A phenylalanine near the N terminus marks one end of the site on this target, a PepSY domain-containing protein from Limosilactobacillus. It lies in a largely hydrophobic helical stretch, while the rest of the site includes strands rich in glutamate.

Target sequence: MTKKSFKKQAIHLFAVTVLTTSSLGGVVLATTPIASAATVSQSKIKIDEKTAVQKFNKQFKNVKIDEIQLETKGNKFVYEISGSDNQKEYSADVNAKSGKVTNAHSEPANNGEQKNHLNLDKLISRKKANQIAEKAAKKGQGQSWTLENENGTPVWEVEVVNGKKSTEVKINAQSKKVLNVEQDN

Starting design, a three-helix minibinder of 64 residues: QLFTEMLFRFIRSLPFSRVRRKARRILRKMLRRNGGGELSLEDMMKFMRKLARVMREEERRARQ

This is the structural model for those sequences.
Amino acid sequence: MTKKSFKKQAIHLFAVTVLTTSSLGGVVLATTPIASAATVSQSKIKIDEKTAVQKFNKQFKNVKIDEIQLETKGNKFVYEISGSDNQKEYSADVNAKSGKVTNAHSEPANNGEQKNHLNLDKLISRKKANQIAEKAAKKGQGQSWTLENENGTPVWEVEVVNGKKSTEVKINAQSKKVLNVEQDN
Amino acid sequence: QLFTEMLFRFIRSLPFSRVRRKARRILRKMLRRNGGGELSLEDMMKFMRKLARVMREEERRARQ
């Protein structure tokens, strides 16, 4: 994909989305019930990310890990793990309590795309990243954790939730350095 | 809801699996903050701004 084609495609898709939203629902006065913004207790996370990767690799043998995400799904936590080999990209969910693997699927890999695979052995844990992120955010509880390489650097990104507010904290997974703290308004 | 389903369908059309994963994550976080309610026009604009940032970052990676 050329850079001109990618940018033009993004602009067209953005314009279509805005126009479609404006014409379909821009004047709807919605009285939605006040939904509970309750956080899910992290005590429901029984399986660490290394164990989740082991479950994933039992499903997809010899597949290197590209991204590990853990987030809420209803009142429980679910890992979403993505990996690849030279031919395909793979993903699956791992229940953070039972370790059950679901939604296993694959698609052809993008030929020529460089992958920076994760090696968990020398990286801080999700628990450590959570502690650092909650301290940096000052208030709230971690509810989502993503580990992936960003520009060749392994980074934990943590969503810390306090009521209706959230704070995104990025942490260098090797050095423990807080790279960014961004409040979502 | 109809707008939410449309956004997930739109995400499936995006290039690069990394962009699709990040876009889905952004949208899921927004839905959780709304308690599963409807996304406002303001939420839609915020999603598109965050998505544009993700796409620009991916474009820079492709040049390296």

Every structure and every verdict on binding here is computed, not measured. Each variant adds mutations to the template, the best binder so far.

R25V, M44A and E59A together are disfavored by the calculation. In the binder's second helix, Arg25 forms a salt bridge with target Glu67 and a hydrogen bond to Gln69; valine only packs against Gln69, and the pose shifts. Binder Met44 and Glu59 make little contact, so the lost polar bonds are the likeliest cause.

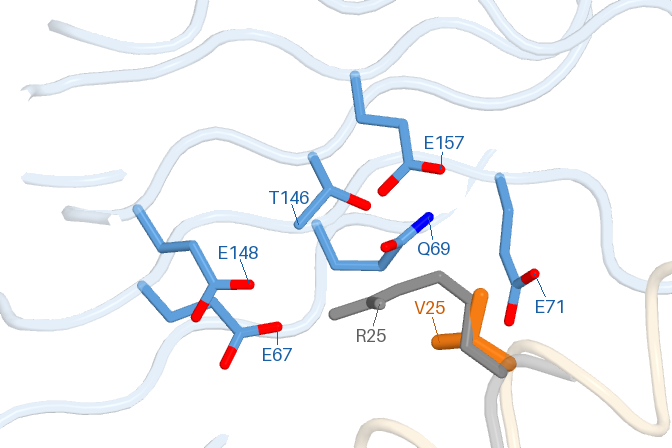
R25V near target Glu67, Gln69 and Thr146, with the old side chain gray, the new one orange and target residues blue. Each close-up shows one of several predicted models, with close polar atoms joined by dashes; the text counts only contacts that most of the models share.

The calculation strongly disfavors F10Q, R18S and R32L. They remove the first helix's packing on target Leu13, along with salt bridges from binder Arg18 to target Glu148 and from Arg32 to Glu71 and Glu159. No reliable pose emerges, so the new contacts are unknown.

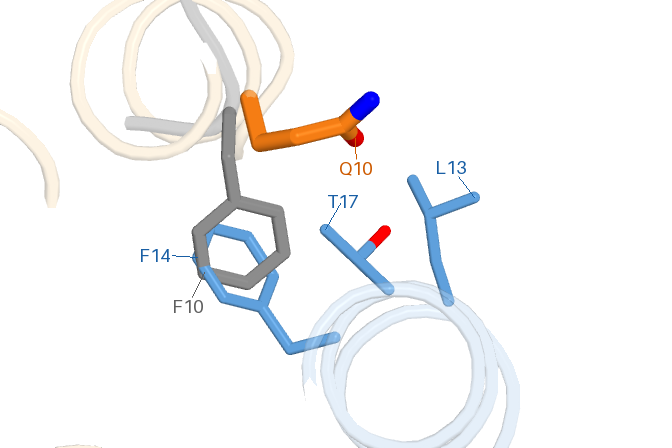
F10Q with target Leu13, Phe14 and Thr17.

R21L, R28E and E59I are also strongly disfavored, again without a dependable pose. In the template, binder Arg21 pairs with target Glu67, and Arg28 with Glu71 and Glu80. Leucine cannot form such pairs, and glutamate would probably be repelled.

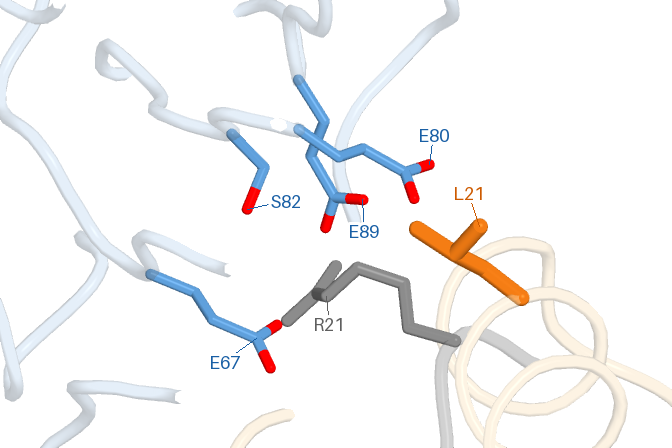
R21L with target Glu67, Glu80, Ser82 and Glu89.

Combining R25K, R28A and R61H is strongly disfavored. Binder Lys25 keeps the bridge to target Glu67 but not the hydrogen bond to Gln69, while Ala28 hardly reaches Glu71. Binder position 61 stays peripheral. The pose shifts, and new packing on target Phe14 and Val18 apparently fails to compensate.

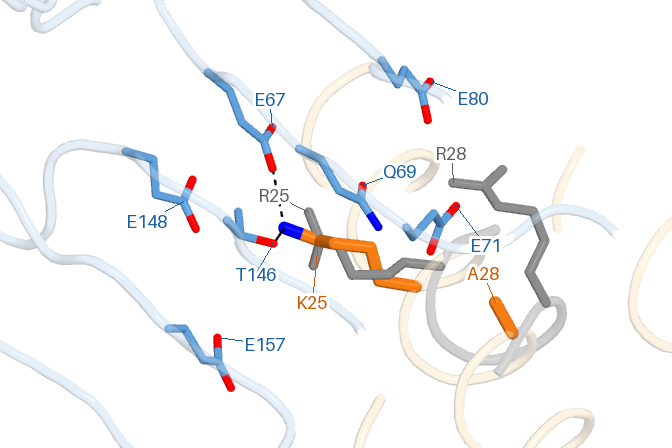
R25K and R28A with target Glu67, Gln69, Glu71 and Glu80.

M44L, K46E and R63E are disfavored. On the binder's third helix, Lys46 pairs with target Asp184 and bonds to the Asn185 backbone. Glutamate puts like charges together instead, and binder Arg53 loses target Glu182. This probably outweighs removing binder Arg63 from beside target Lys3; position 44 makes no steady contact either way.

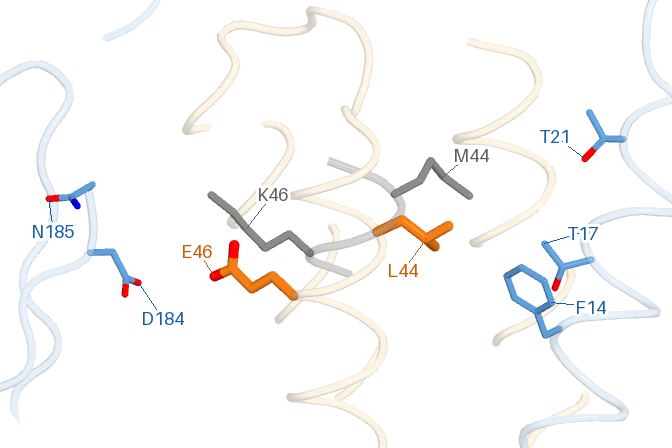
M44L and K46E with target Phe14, Asp184 and Asn185.

The variant with R32G, R53K and E59S is strongly disfavored. Binder Gly32 gives up the bridges to target Glu71 and Glu159, and Lys53, though still positive, does not hold Glu182. Binder Ser59 packs on target Phe6 in the shifted pose, seemingly a poor exchange.

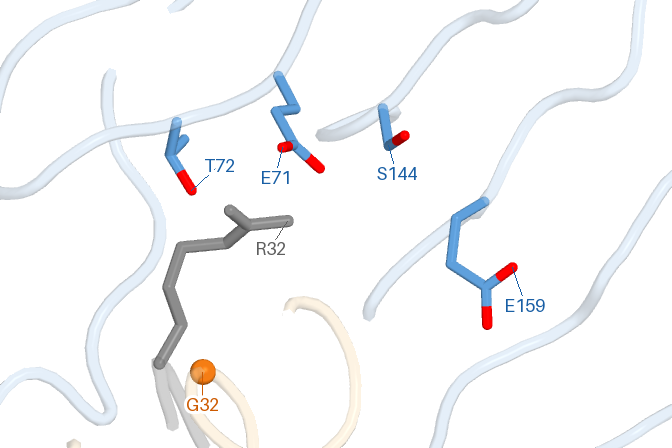
R32G with target Glu71, Thr72 and Glu159.

F3Y, R28Q and R32A are strongly disfavored as a set. Binder Tyr3 turns packing on target Thr21 into a hydrogen bond and packs on Thr17. However, binder Gln28 and Ala32 lose their predecessors' salt bridges, suggesting that the region around target Glu71 needs positive partners.

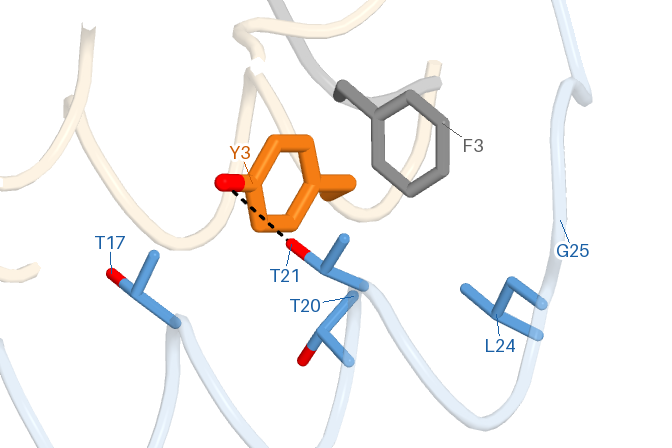
F3Y with target Thr17, Thr21 and Leu24.

R12A, R24A and E58Q are favored by the calculation, and this variant becomes the template. Binder Glu58 sits close to the like charge of target Glu113; glutamine replaces that repulsion with a hydrogen bond, a plausible source of the gain. Binder Arg12 has no steady contact to lose, and the bridges from Arg24 and Arg28 to target Glu80 disappear. Meanwhile binder Lys22 gains target Glu67, and Arg61 gains Glu148.

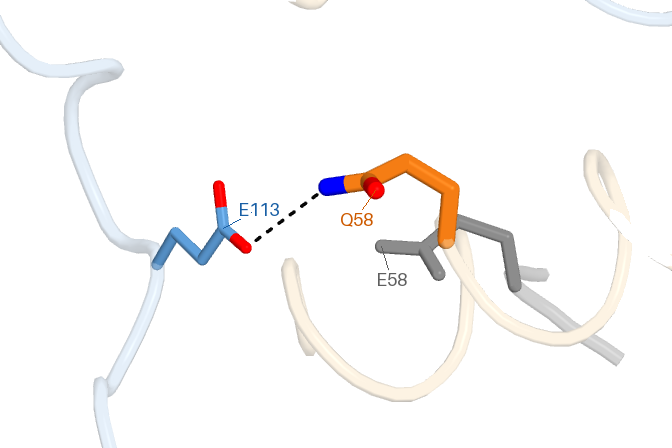
E58Q with target Glu113.

The calculation strongly disfavors R18K, R25M and A52F. Binder Lys18 still pairs with target Glu148 but lacks arginine's packing there. Met25 retains packing on target Gln69 while surrendering bridges to Glu67 and Glu80. The pose shifts, and binder Phe52 gains packing on target Lys7, apparently too little to offset these losses.

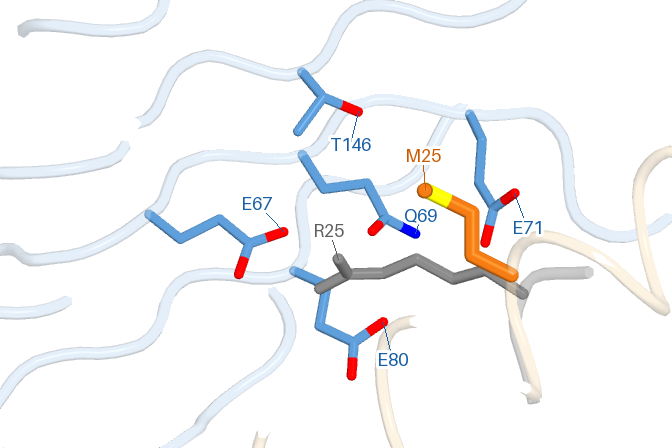
R25M with target Glu67, Gln69 and Glu80.

Q1M, F10Y and M55R leave the prediction about unchanged, and the template stays. Binder Phe10 packs on target Ala10 and Leu13, and Met55 on Phe6; neither replacement makes steady contact in the shifted pose, nor does position 1. The contacts do not explain why this costs so little.

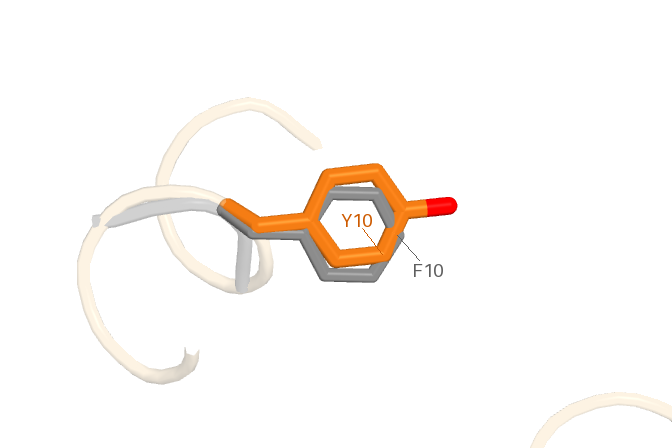
F10Y, with the old binder laid onto the new pose and no target residue near enough to draw.

K22N, E38W and Q58K are strongly disfavored. The shorter, neutral binder Asn22 loses the bridges to target Glu67 and Glu148, and Trp38 loses the loop's packing on Val28. Despite its complementary charge, binder Lys58 only grazes target Glu113 in the shifted pose, where glutamine makes a hydrogen bond.

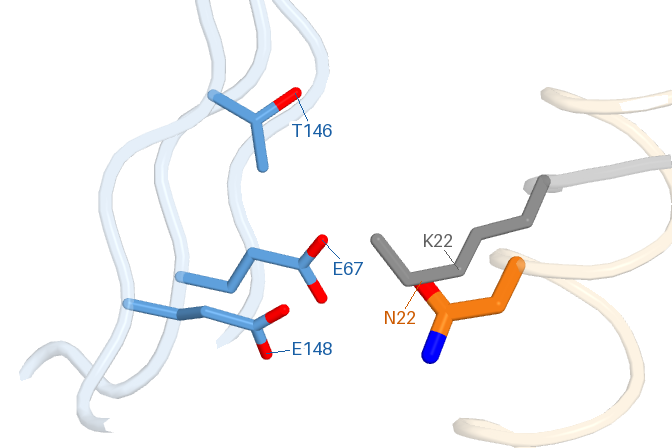
K22N with target Glu67, Thr146 and Glu148.

F8S, R25F and A62M are favored and carried forward as the new template. Binder Phe25 trades arginine's salt bridges for packing across target Gln69, Glu71 and Ser144; a flat ring can rest on the hydrocarbon portions of polar side chains. Binder Met62 packs on target Phe6, Gly112 and Glu113, whereas alanine only brushes the last two. Position 8 has no steady contact. The pose shifts, and either new patch of packing could account for the gain.

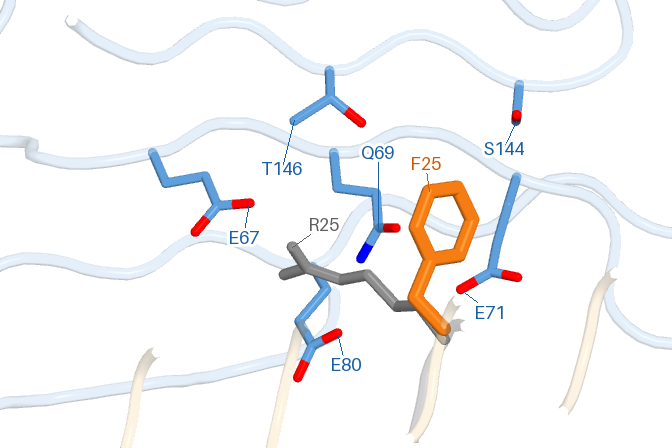
R25F with target Gln69, Glu71 and Ser144.

R21D, K46R and Q58I are disfavored. Binder Asp21 loses arginine's bonds to target Glu67 and Ser82 and sits near the like charge of Glu80, while Ile58 exchanges the Glu113 hydrogen bond for packing on Phe6. Binder Arg46 adds a bridge to target Asp184, which seems not to make up the difference.

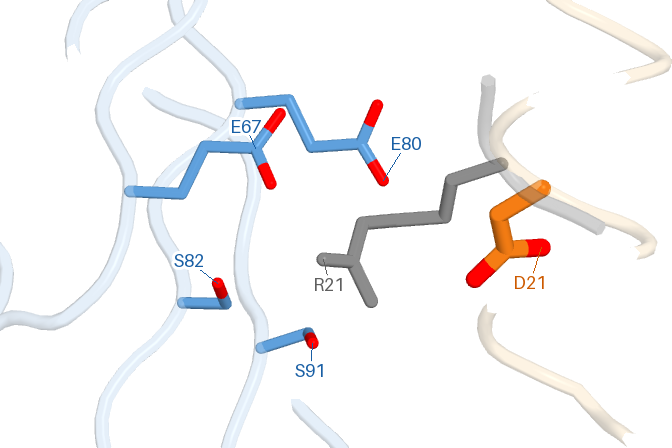
R21D with target Glu67, Glu80 and Ser82.

With L2Q, R18P and M55Y, the design is strongly disfavored. Binder Pro18 loses the hold on target Glu148 and may disturb the start of the second helix, where Lys22 also loses target Glu67. Binder Tyr55 extends packing from target Phe6 to Ala10, and position 2 remains marginal, so proline is the main suspect.

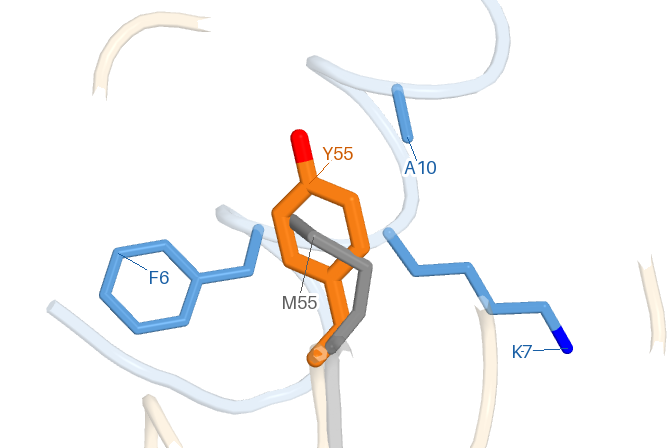
M55Y with target Phe6, Lys7 and Ala10.

The calculation disfavors F25R, Q58N and E59A. Binder Arg25 restores bridges to target Glu67 and Glu80 but gives up the ring's packing on Glu71 and Ser144. In the shifted pose, the shorter binder Asn58 misses target Glu113, and Ala59 loses packing on Phe6. Any of these losses could contribute.

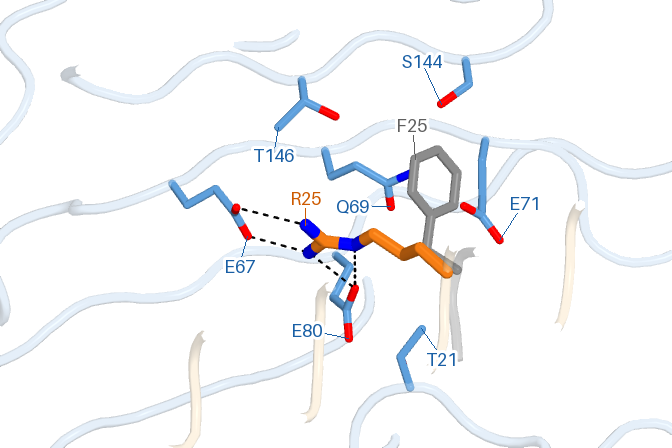
F25R with target Glu67, Gln69, Glu71, Glu80 and Ser144.

F16S, F25A and M62F are disfavored. Binder Ser16 loses the loop's packing on target Phe6 and Asn110, and Ala25 scarcely reaches Gln69 and Glu71. Binder Phe62 keeps methionine's contacts and adds target Met1 and Asn110, so the two lost rings are the more likely cause.

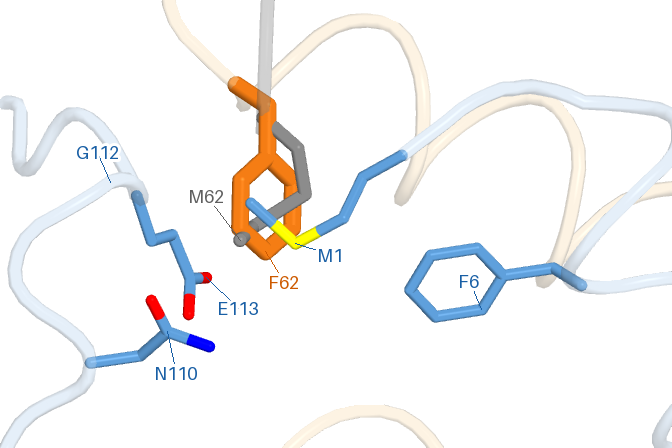
M62F with target Met1, Phe6, Asn110, Gly112 and Glu113.

L7F, R32E and E59P are strongly disfavored. Binder Glu32 loses arginine's bridge to target Glu71 and its hydrogen bonds to Thr72, consistent with repulsion from the acidic strands. The pose shifts, Pro59 contacts target Gln114 instead of Phe6, and binder position 7 still makes no steady contact.

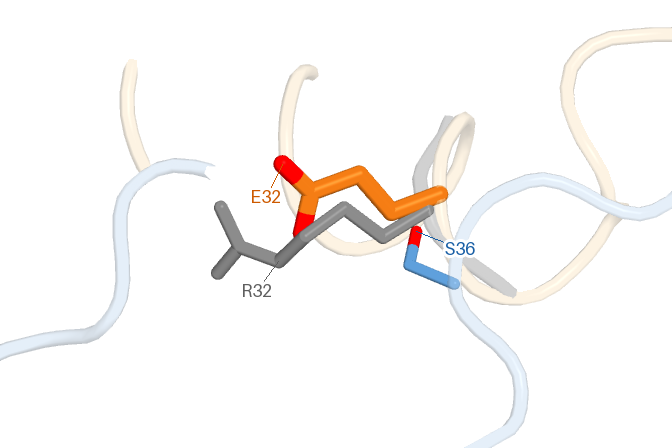
R32E near target Ser36, with the old binder laid onto the new pose.

The best design carries F8S, R12A, R24A, R25F, E58Q and A62M. The calculation strongly favors it over the start and predicts its interface with confidence.

Final sequence: QLFTEMLSRFIASLPFSRVRRKAAFILRKMLRRNGGGELSLEDMMKFMRKLARVMREQERRMRQ

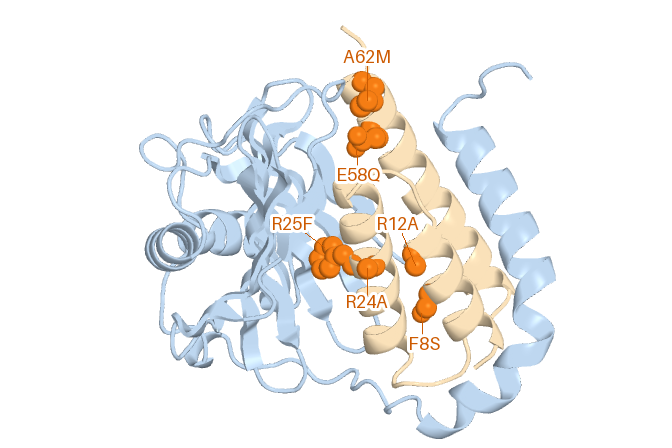
The final complex, with the target pale blue, the binder pale orange and side chains that differ from the start as orange spheres.

The predictions favor a long, positive face on the binder's second helix: Arg18 and Lys22 at target Glu148, Arg21 and Lys22 at Glu67, and Arg28 and Arg32 at Glu71. Every variant replacing one of these is disfavored, although mutations always come in groups and no effect is isolated. Within that face, binder position 25 appears best served by an aromatic ring over target Gln69, Glu71 and Ser144.

On the third helix, the modelled interface pairs binder Lys50 and Arg53 with target Asp184 and Glu182, and favors glutamine at 58 for hydrogen bonding to Glu113. Binder Phe16, Met55 and Met62 supply nonpolar packing around target Phe6, while Met6, Phe10, Met44 and Met48 cover Phe14, though losing the packing at 10 and 55 is tolerated in one variant. Binder positions 8, 12 and 24 accept small residues. The predictions argue against acidic residues at binder positions 21, 28, 32 and 46, proline at 18, and shortening the side chains that reach the target's carboxylates from positions 18, 22, 28 and 32.